# Mutating an antibody Fv against 5-hydroxyisourate hydrolase

The target was 5-hydroxyisourate hydrolase, an enzyme of uric acid breakdown. The site on it combined strands and neighbouring loops, with both hydrophobic and polar side chains.

Target sequence: MSATLSSHILDTHLGKPAADVAVTLHRVQDNGVATLLAHGTTNSDGRVTPDAWQFDTAIDSTERQLNIGRYTVTFDTQSYFDAQQLTAFYPQVVIDFVVNDASHYHVPLLLSAHGYSTYRGS

Starting Fv: VH: QVQLVQSGAEVKKPGASVKVSCKASGYTFADFFIHWVRQAPGQGLEWMGYILPLFNIIKYNEKFKGKATMTSDTSASTAYMELSSLRSDDTAVYYCARSELFEAGRFDYWGQGTTVTVSS VL: DIVMTQSPSTLSASVGDRVTITCKASQSIEKKVAWYQQKPGKAPKLLISDASTLQSGVPSRFSGSGSGTEFTLTISSLQPDDFATYFCQQTYKLPTTFGQGTKLEIK

Predicted structure:
């Protein structure tokens, strides 16, 4: 069985979800090589739900899932700040994390123009 | 059960300060916003700001910048709000309220309120 | 800041009546409205979020509707426990703001 992943972006300055943010997921091998696994876009609630990930069709179909391993999730925050006519001090945010079982993982982003935080959600 | 229990009523003279506490129980304190809301006598509700204890993220309503200072102590599951340089128009009931991270404006549990009276 | 305007300011009604309270936002706030009940000397209590979602433990005689700039709270059959002050709140963005309140009184 494979793990599932969700993400969620909150704009802490405005107190509202960040919609339409592109998010990419890479699998990171032990040698540090990262390969694109999937991409998603936050919906109107600022979420990428587990079923919303679009897996890269160039990878083997048995690998189009979250197996045990190391991953990065990358948020395209440049486009988000551009849409608000703000200078993007954080043009992207990259969160490196480990999947070590077949449970659900929630990797949220708390974002402002001058700071961000993440934590392991549930 | 989720509970927010606030410190007792305070009577202060103009120019003094007051620190109101809000002790939380029944949930993981660090993971939720604590908001402060005031209600002057006979008036409506006015949002003052929030704190997220997990990362010490604080947002003030511009109206209360410099008047209010919000802090928390995660080991005690307690949020605090200090009001400085008190004036008679700071007389109000002050509430703490909880919200979920992604429902930041929806206040699902409230403290009982702390009456602060400022009189000369 | 988004201004929330409630009407009426005071409403007199009898047990069993159907009552409706209206809240108008100064700009579109989608469905991001919450409704609270406050009794004298007590903290507000959340009734409804996202315009129409009933909070757990709130009686089904309470309902909410609306989208954009106009929102309503309805009590289908007023009970003695329902005489209180009601506030709407926009939860669309910070600073979150409240309507001025509607006092529901016994006729």
């Amino acid at each position: 069985m494979s793990a599932t992943l969700s993400s969620h972006i909150l704009d802490t300055h405005l107190g509202k979800p960040a919609a339409d943010v592109a998010v990419t997921l890479h699998r990171v091998q032990d040698n540090g090589v990262a390969t694109l696994l999937a991409h998603g876009t936050t919906n109107s609630d600022g979420r990428v739900t587990p079923d919303a990930w679009q897996f890269d069709t160039a990878i083997d179909s048995t690998e189009r899932q979250l197996n045990i391993g190391r991953y990065t999730v990358t948020f395209d925050t440049q486009s988000y700040f551009d849409a608000q006519q703000l200078t993007a001090f954080y043009p992207q945010v990259v969160i490196d994390f480990v999947v070590n079982d077949a449970s659900h993982y929630h990797v949220p982003l708390l974002l402002s123009a001058h700071g961000y935080s993440t934590y392991r959600g549930s | 059960q989720v509970q927010l229990v606030q410190s007792g009523a305070e009577v202060k003279k103009p120019g003094a300060s007051v620190k109101v506490s809000c002790k939380a129980s029944g949930y993981t304190f660090a993971d939720f916003f604590i908001h402060w809301v005031r209600q002057a006598p006979g008036q409506g509700l006015e949002w003052m700001g929030y704190i997220l204890p997990l990362f010490n993220i604080i947002k003030y309503n511009e109206k209360f910048k410099g008047k209010a200072t919000m802090t928390s102590d995660t080991s005690a599951s307690t949020a605090y709000m200090e009001l400085s340089s008190l004036r008679s128009d700071d007389t109000a009931v002050y509430y703490c309220a909880r919200s979920e991270l992604f429902e930041a404006g929806r206040f699902d549990y409230w403290g009982q309120g702390t009456t602060v009276t400022v009189s000369s | 800041d988004i201004v929330m305007t409630q009407s009426p300011s005071t409403l007199s009604a009898s047990v069993g009546d159907r009552v409706t309270i209206t809240c108008k936002a100064s700009q579109s706030i989608e469905k991001k409205v919450a409704w609270y009940q406050q009794k004298p000397g007590k903290a507000p209590k959340l009734l409804i979020s996202d315009a129409s979602t009933l909070q757990s433990g709130v009686p089904s005689r309470f309902s909410g509707s609306g989208s954009g700039t106009e929102f309503t709270l309805t009590i289908s059959s007023l009970q003695p426990d329902d005489f209180a002050t009601y506030f709407c709140q926009q939860t669309y963005k910070l600073p979150t703001t409240f309507g001025q309140g509607t006092k529901l009184e016994i006729k």

All structures and binding outcomes were predicted by computation rather than measured. Numbering is sequential along each chain; H: and L: mark the antibody's heavy and light chains, and unprefixed residues belong to the target.

The site's strands carried His8, Ile9, Leu10, Gly15, Lys16, Leu110 and Ser117, and its loops included Thr12, His13, Leu14, Asp45, Pro108 and Tyr119. Each mutant was made from, and compared with, the working design, initially the starting Fv.

## 1. H:F55H and H:F102L

H:Phe55 in CDR-H2 lay against Leu110, Ser117 and Tyr119, while H:Phe102 in CDR-H3 covered His8, Ile9, Leu10 and Pro108. With histidine and leucine in their places, the predicted outcome for binding was a steep decline. No reliable complex emerged, and the mutant was discarded. Both mutations reduced hydrophobic surface, so either might have been responsible.

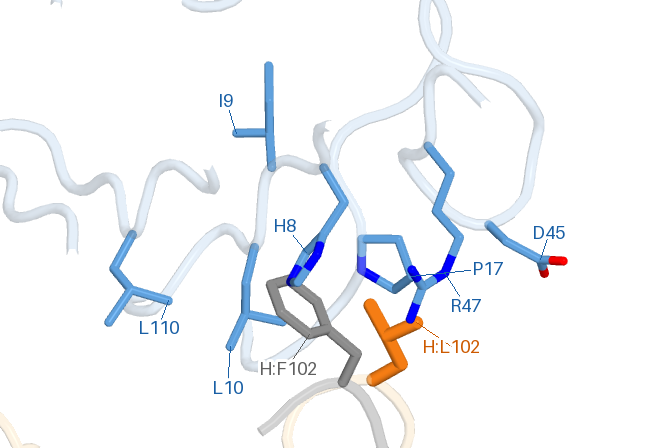
H:F102L is shown with the old side chain gray, the new one orange, and target residues including His8, Ile9 and Leu10 blue. The close-ups each come from a single predicted structure, whose polar contacts are dashed; the text goes by what most predictions agree on, which may be fewer bonds.

## 2. H:Y50G and H:I57M

In CDR-H2, H:Tyr50 hydrogen-bonded to the backbone of Thr12, and H:Ile57 rested on the same residue. Together, glycine and methionine were predicted to be strongly destabilizing for binding. The antibody's placement became uncertain. Glycine could not have supplied the tyrosine's hydrogen bond, although methionine may also have contributed.

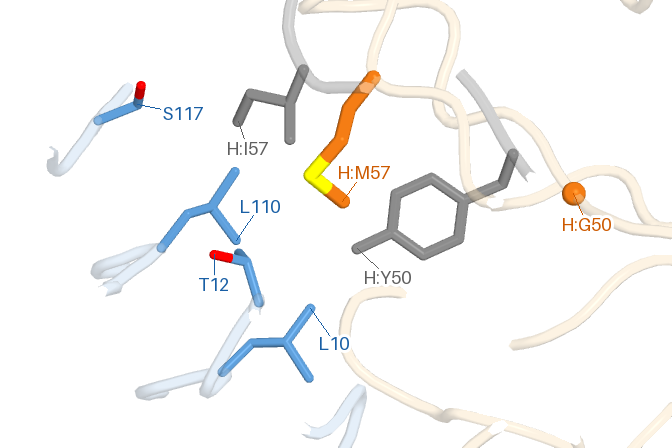
H:Y50G and H:I57M are shown with Leu10, Thr12, Leu110 and Ser117.

## 3. H:L101F

Phenylalanine replaced H:Leu101, a CDR-H3 residue touching Leu110 and Tyr119. The computed consequence for complex formation was a large loss. The model was too uncertain to define new contacts, but the rigid ring may have fitted poorly in the leucine's space.

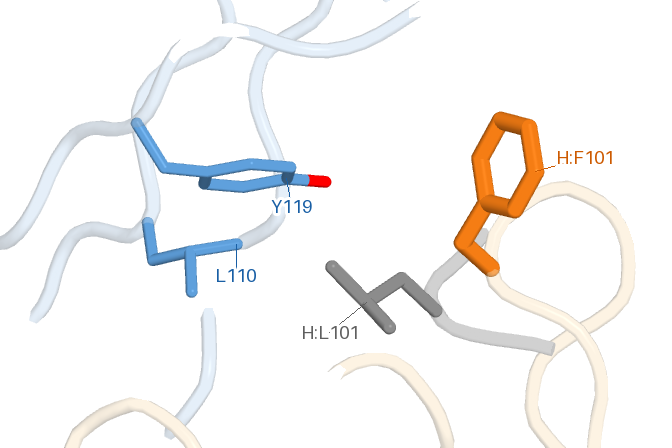
H:L101F is laid onto the earlier design's pose beside Leu110 and Tyr119.

## 4. L:K32H and L:Y92Q

L:Lys32 in CDR-L1 had no persistent target contact, whereas L:Tyr92 in CDR-L3 hydrogen-bonded to Lys16. In the double mutant, predicted binding was greatly diminished. No dependable arrangement was found. Removal of the tyrosine was a plausible cause, but the paired mutations could not establish it.

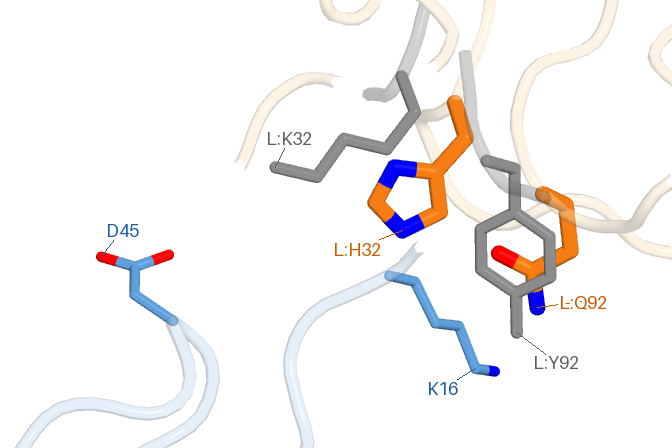
L:K32H and L:Y92Q appear with Lys16 and Asp45.

## 5. L:Y92E

Here L:Tyr92, the hydrogen-bond partner of Lys16, was changed alone, to glutamate. All told, the mutant was expected to bind far more weakly. Its position on the target was unresolved. A charge complementary to lysine apparently could not substitute for the tyrosine's ring and hydroxyl.

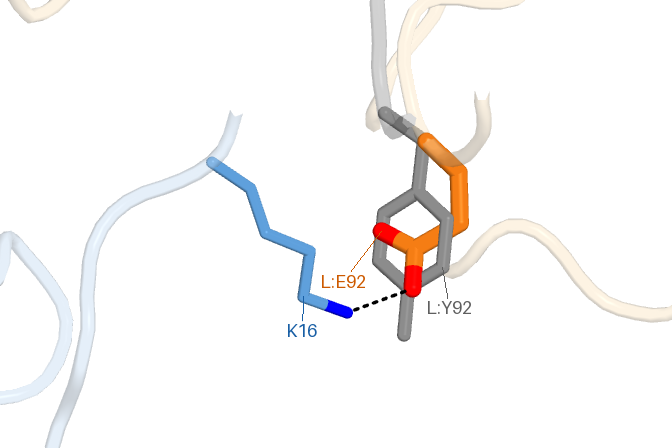
L:Y92E is shown beside Lys16.

## 6. L:K93I

Isoleucine replaced L:Lys93 in CDR-L3, which only grazed Leu14 and Lys16. The predicted outcome for binding was a large improvement. L:Ile93 settled against both residues, and H:Lys59 gained packing with His13. The branched hydrocarbon probably suited Leu14 and the aliphatic stem of Lys16, while removing a like charge near that lysine. This mutant became the working design.

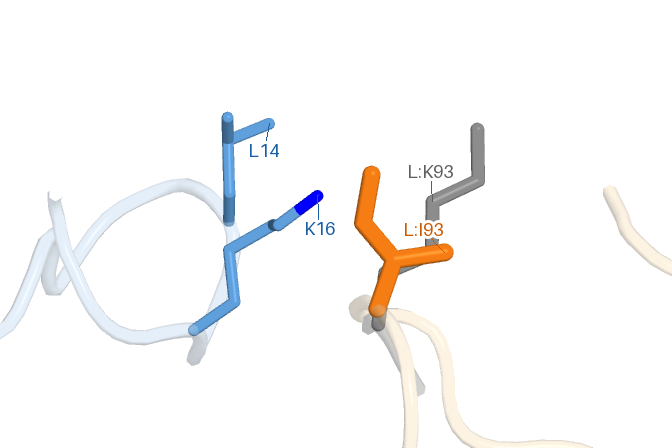
L:K93I appears with Leu14 and Lys16.

## 7. L:L94Q

Next along CDR-L3, L:Leu94 contacted Leu14 and Gly15 and shared a backbone-to-backbone hydrogen bond with Leu14. Glutamine here was computed to be severely destabilizing for binding. No trustworthy pose resulted; a polar amide was presumably ill suited to this nonpolar contact.

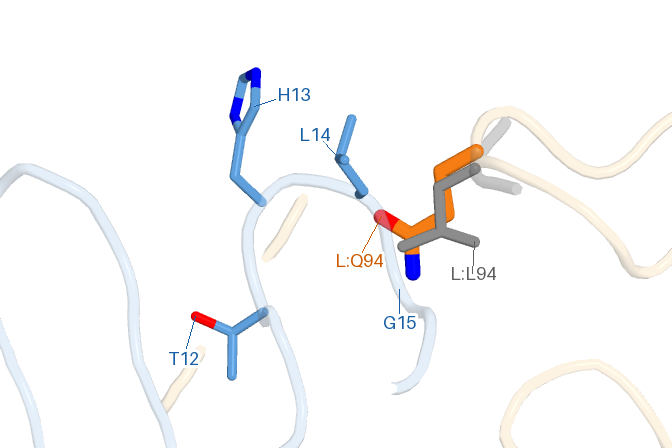
L:L94Q is shown with Thr12, His13, Leu14 and Gly15.

## 8. H:L54M and H:L101I

H:Leu54 in CDR-H2 and H:Leu101 both leaned on Tyr119, the latter also reaching Leu110. Changing them to methionine and isoleucine brought a predicted gain in complex formation. Both new residues touched Tyr119, but H:Ile101 no longer reached Leu110. These contacts did not explain the gain, and neither mutation could be credited alone. Both entered the working design.

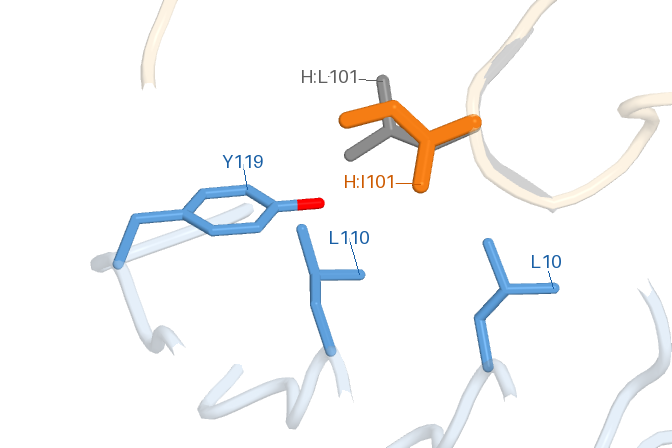
H:L101I appears with Leu10, Leu110 and Tyr119.

## 9. H:I57H

Histidine replaced H:Ile57, which by now touched Leu110 as well as Thr12. Modelled target binding was diminished. H:His57 made no lasting contact, and H:Lys59 lost its packing with His13. The flat, polar ring seemed a poorer partner for Thr12 than the branched isoleucine, which was kept.

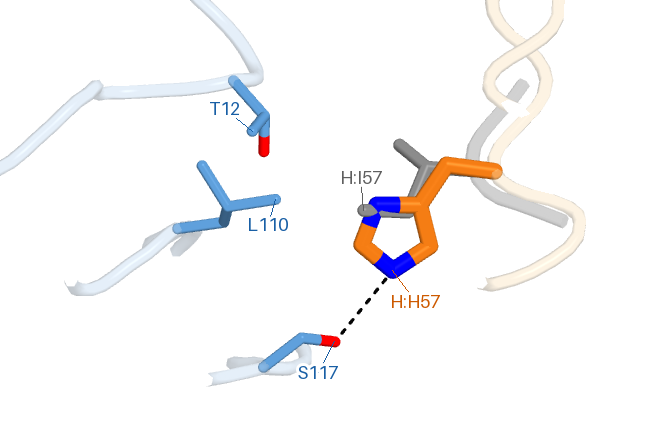
H:I57H is shown with Thr12, Leu110 and Ser117.

## 10. L:I93D and L:L94N

Aspartate and asparagine replaced L:Ile93 and L:Leu94, which together covered Leu14, Gly15 and Lys16. Overall, this mutant was predicted to bind much more weakly. L:Asp93 merely brushed Leu14, L:Tyr92 lost its hold on Lys16, and H:Lys59 no longer packed against His13.

Yet L:Asn94 kept its Leu14 contacts and added hydrogen bonds to the His13 and Leu14 backbone, L:Lys32 formed a salt bridge with Asp45, and H:Phe102 reached Leu110. These mostly polar gains apparently could not repay the lost packing.

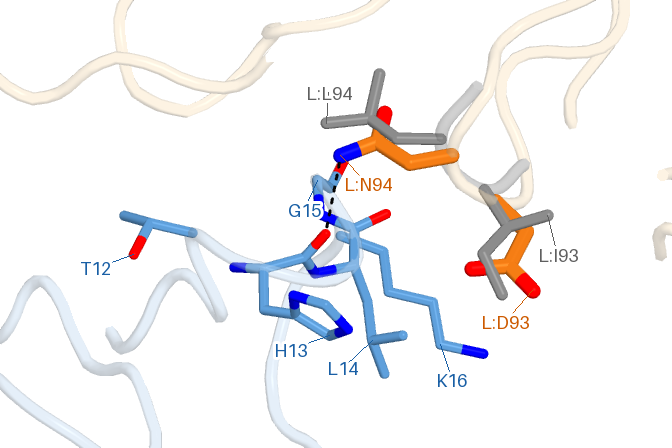
L:I93D and L:L94N appear beside the stretch from Thr12 to Lys16.

## 11. H:F55E and H:I57Y

H:Phe55 spanned Leu110, Ser117 and Tyr119, and H:Ile57 met Thr12 and Leu110. With glutamate and tyrosine substituted, the computed outcome was a sharp decline in binding. H:Glu55 touched and hydrogen-bonded to Ser117, while H:Tyr57 lay against Thr12 and bonded to its backbone. Neither reached Leu110 or Tyr119, suggesting that hydrophobic cover mattered more than the added bonds.

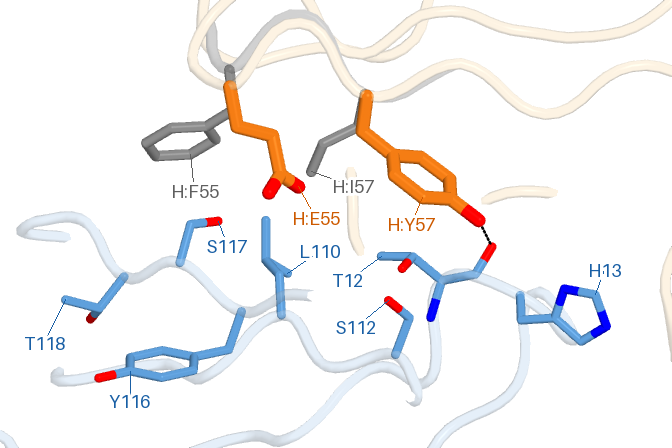
H:F55E and H:I57Y are shown with target residues including Thr12, Leu110 and Ser117.

## 12. H:I57P

Proline was substituted for H:Ile57, the neighbour of Thr12 and Leu110. The prediction marked it as highly destabilizing for binding. Like histidine, H:Pro57 held no stable contact. Its greater cost may have reflected strain in CDR-H2, since proline restricts the backbone and lacks an amide hydrogen.

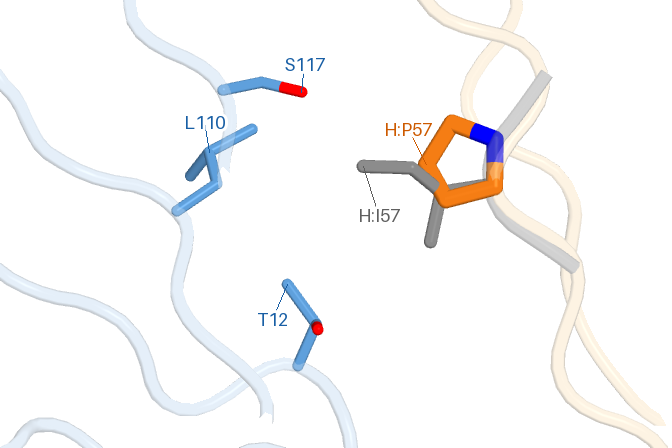
H:I57P appears with Thr12, Leu110 and Ser117.

## 13. H:F55Y and H:I101L

This mutant added a hydroxyl to H:Phe55, over Leu110, Ser117 and Tyr119, and returned H:Ile101, beside Tyr119, to leucine. The modelled consequence for complex formation was a heavy loss. H:Tyr55 kept the ring's partners, but H:Leu101 only skimmed Leu10 and Tyr119. Packing also disappeared between H:Met54 and Tyr119, H:Phe102 and Pro108, and L:Tyr92 and Lys16. Either mutation may have shifted the wider interface.

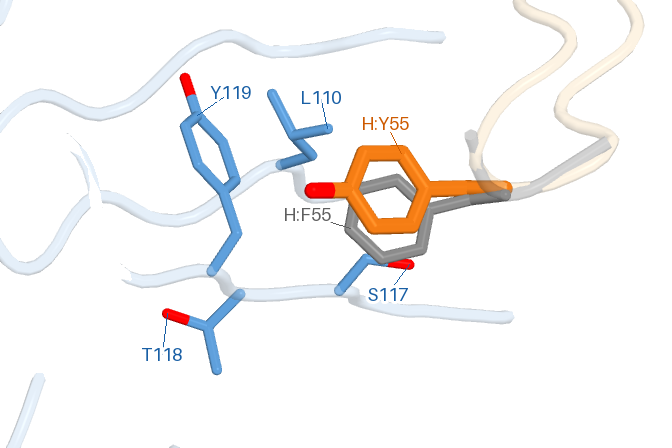
H:F55Y is shown with Leu110, Ser117, Thr118 and Tyr119.

## 14. H:G105L

Leucine replaced H:Gly105, a CDR-H3 residue without a consistent target contact. Predicted binding was enhanced. H:Leu105 made only glancing contact with Gly15, but H:Ala104 now rested on Leu10, while H:Ile57 lost Leu110. The benefit may have been indirect, with the loop settling differently once its flexible glycine was gone. The mutation joined the working design.

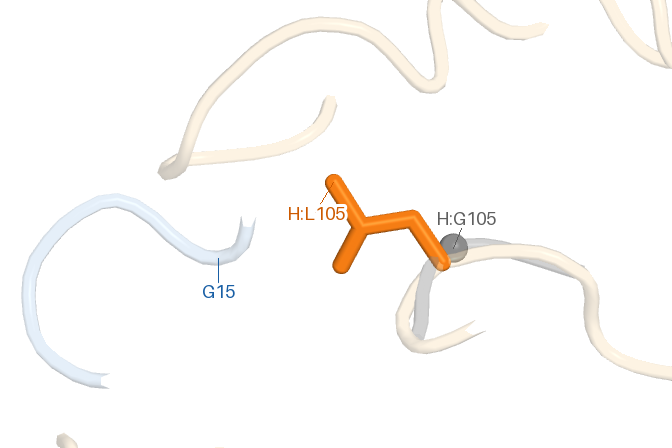
H:G105L appears beside Gly15.

## 15. H:I101W and H:F102T

Tryptophan replaced H:Ile101, next to Tyr119, and threonine replaced H:Phe102, which covered His8, Ile9, Leu10, Pro108 and Leu110. All told, the mutant was expected to bind far more weakly. H:Trp101 took over all those partners except Ile9 and hydrogen-bonded to Tyr119, while H:Thr102 touched His8 and Arg47. The contacts alone did not explain the loss; perhaps a ring anchored one position away fitted less well.

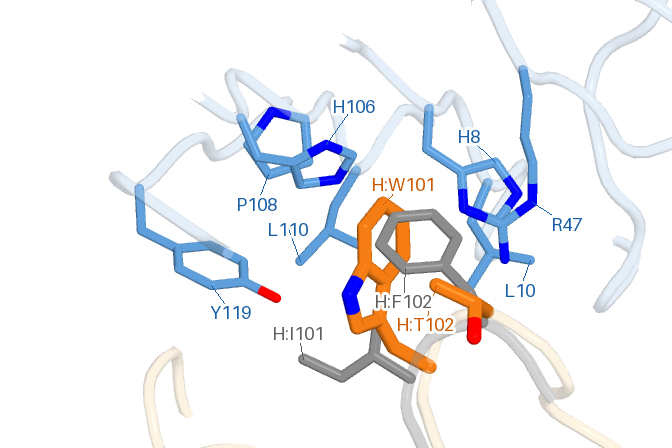
H:I101W and H:F102T are shown with target residues including His8, Leu10, Arg47 and Tyr119.

## 16. L:L94V

The shorter valine replaced L:Leu94, which lay against Leu14 and Gly15. The predicted outcome for binding was essentially no change. L:Val94 kept the backbone hydrogen bond and packing with Leu14 but lost Gly15, and H:Lys59 gained a bond to the His13 backbone. Unlike the amides tried here, a smaller hydrophobic residue seemed sufficient. The working design retained leucine.

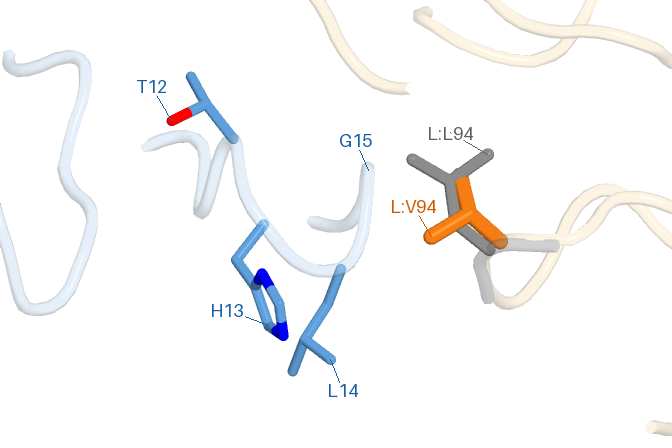
L:L94V appears with Thr12, His13, Leu14 and Gly15.

## The final design and the target's preferences

The best design carried L:K93I, H:L54M, H:L101I and H:G105L. Its predicted binding was far better than that of the starting Fv, and its interface was modelled with confidence.

Final Fv: VH: QVQLVQSGAEVKKPGASVKVSCKASGYTFADFFIHWVRQAPGQGLEWMGYILPMFNIIKYNEKFKGKATMTSDTSASTAYMELSSLRSDDTAVYYCARSEIFEALRFDYWGQGTTVTVSS VL: DIVMTQSPSTLSASVGDRVTITCKASQSIEKKVAWYQQKPGKAPKLLISDASTLQSGVPSRFSGSGSGTEFTLTISSLQPDDFATYFCQQTYILPTTFGQGTKLEIK

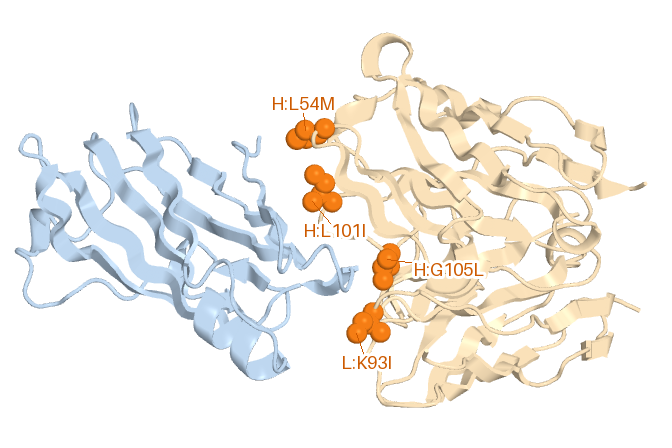
The whole final complex is shown with the target pale blue, the binder pale orange, and side chains differing from the start as orange spheres.

The predictions favored hydrophobic cover over Leu10, Leu110 and Tyr119: phenylalanines at H:55 and H:102, supported by the pair H:Met54 and H:Ile101. Along the stretch from Thr12 to Lys16, they favored isoleucine at H:57 and L:93, tyrosine at L:92, and leucine or valine at L:94. At the interface's edge, leucine was preferred to glycine at H:105.

The final model also placed H:Phe33 on Leu10, hydrogen-bonded H:Tyr50 to Thr12 and H:Lys59 to His13, and paired L:Lys32 with Asp45, although no mutant isolated their contributions.

The predictions disfavored charged residues or amides at L:92 to L:94, histidine or proline at H:57, and aromatic bulk at H:101. Every mutant that replaced H:Phe55 or H:Phe102 also fared badly, though each carried a second mutation. Above all, they favored keeping well-fitted nonpolar contacts over trading them for extra hydrogen bonds.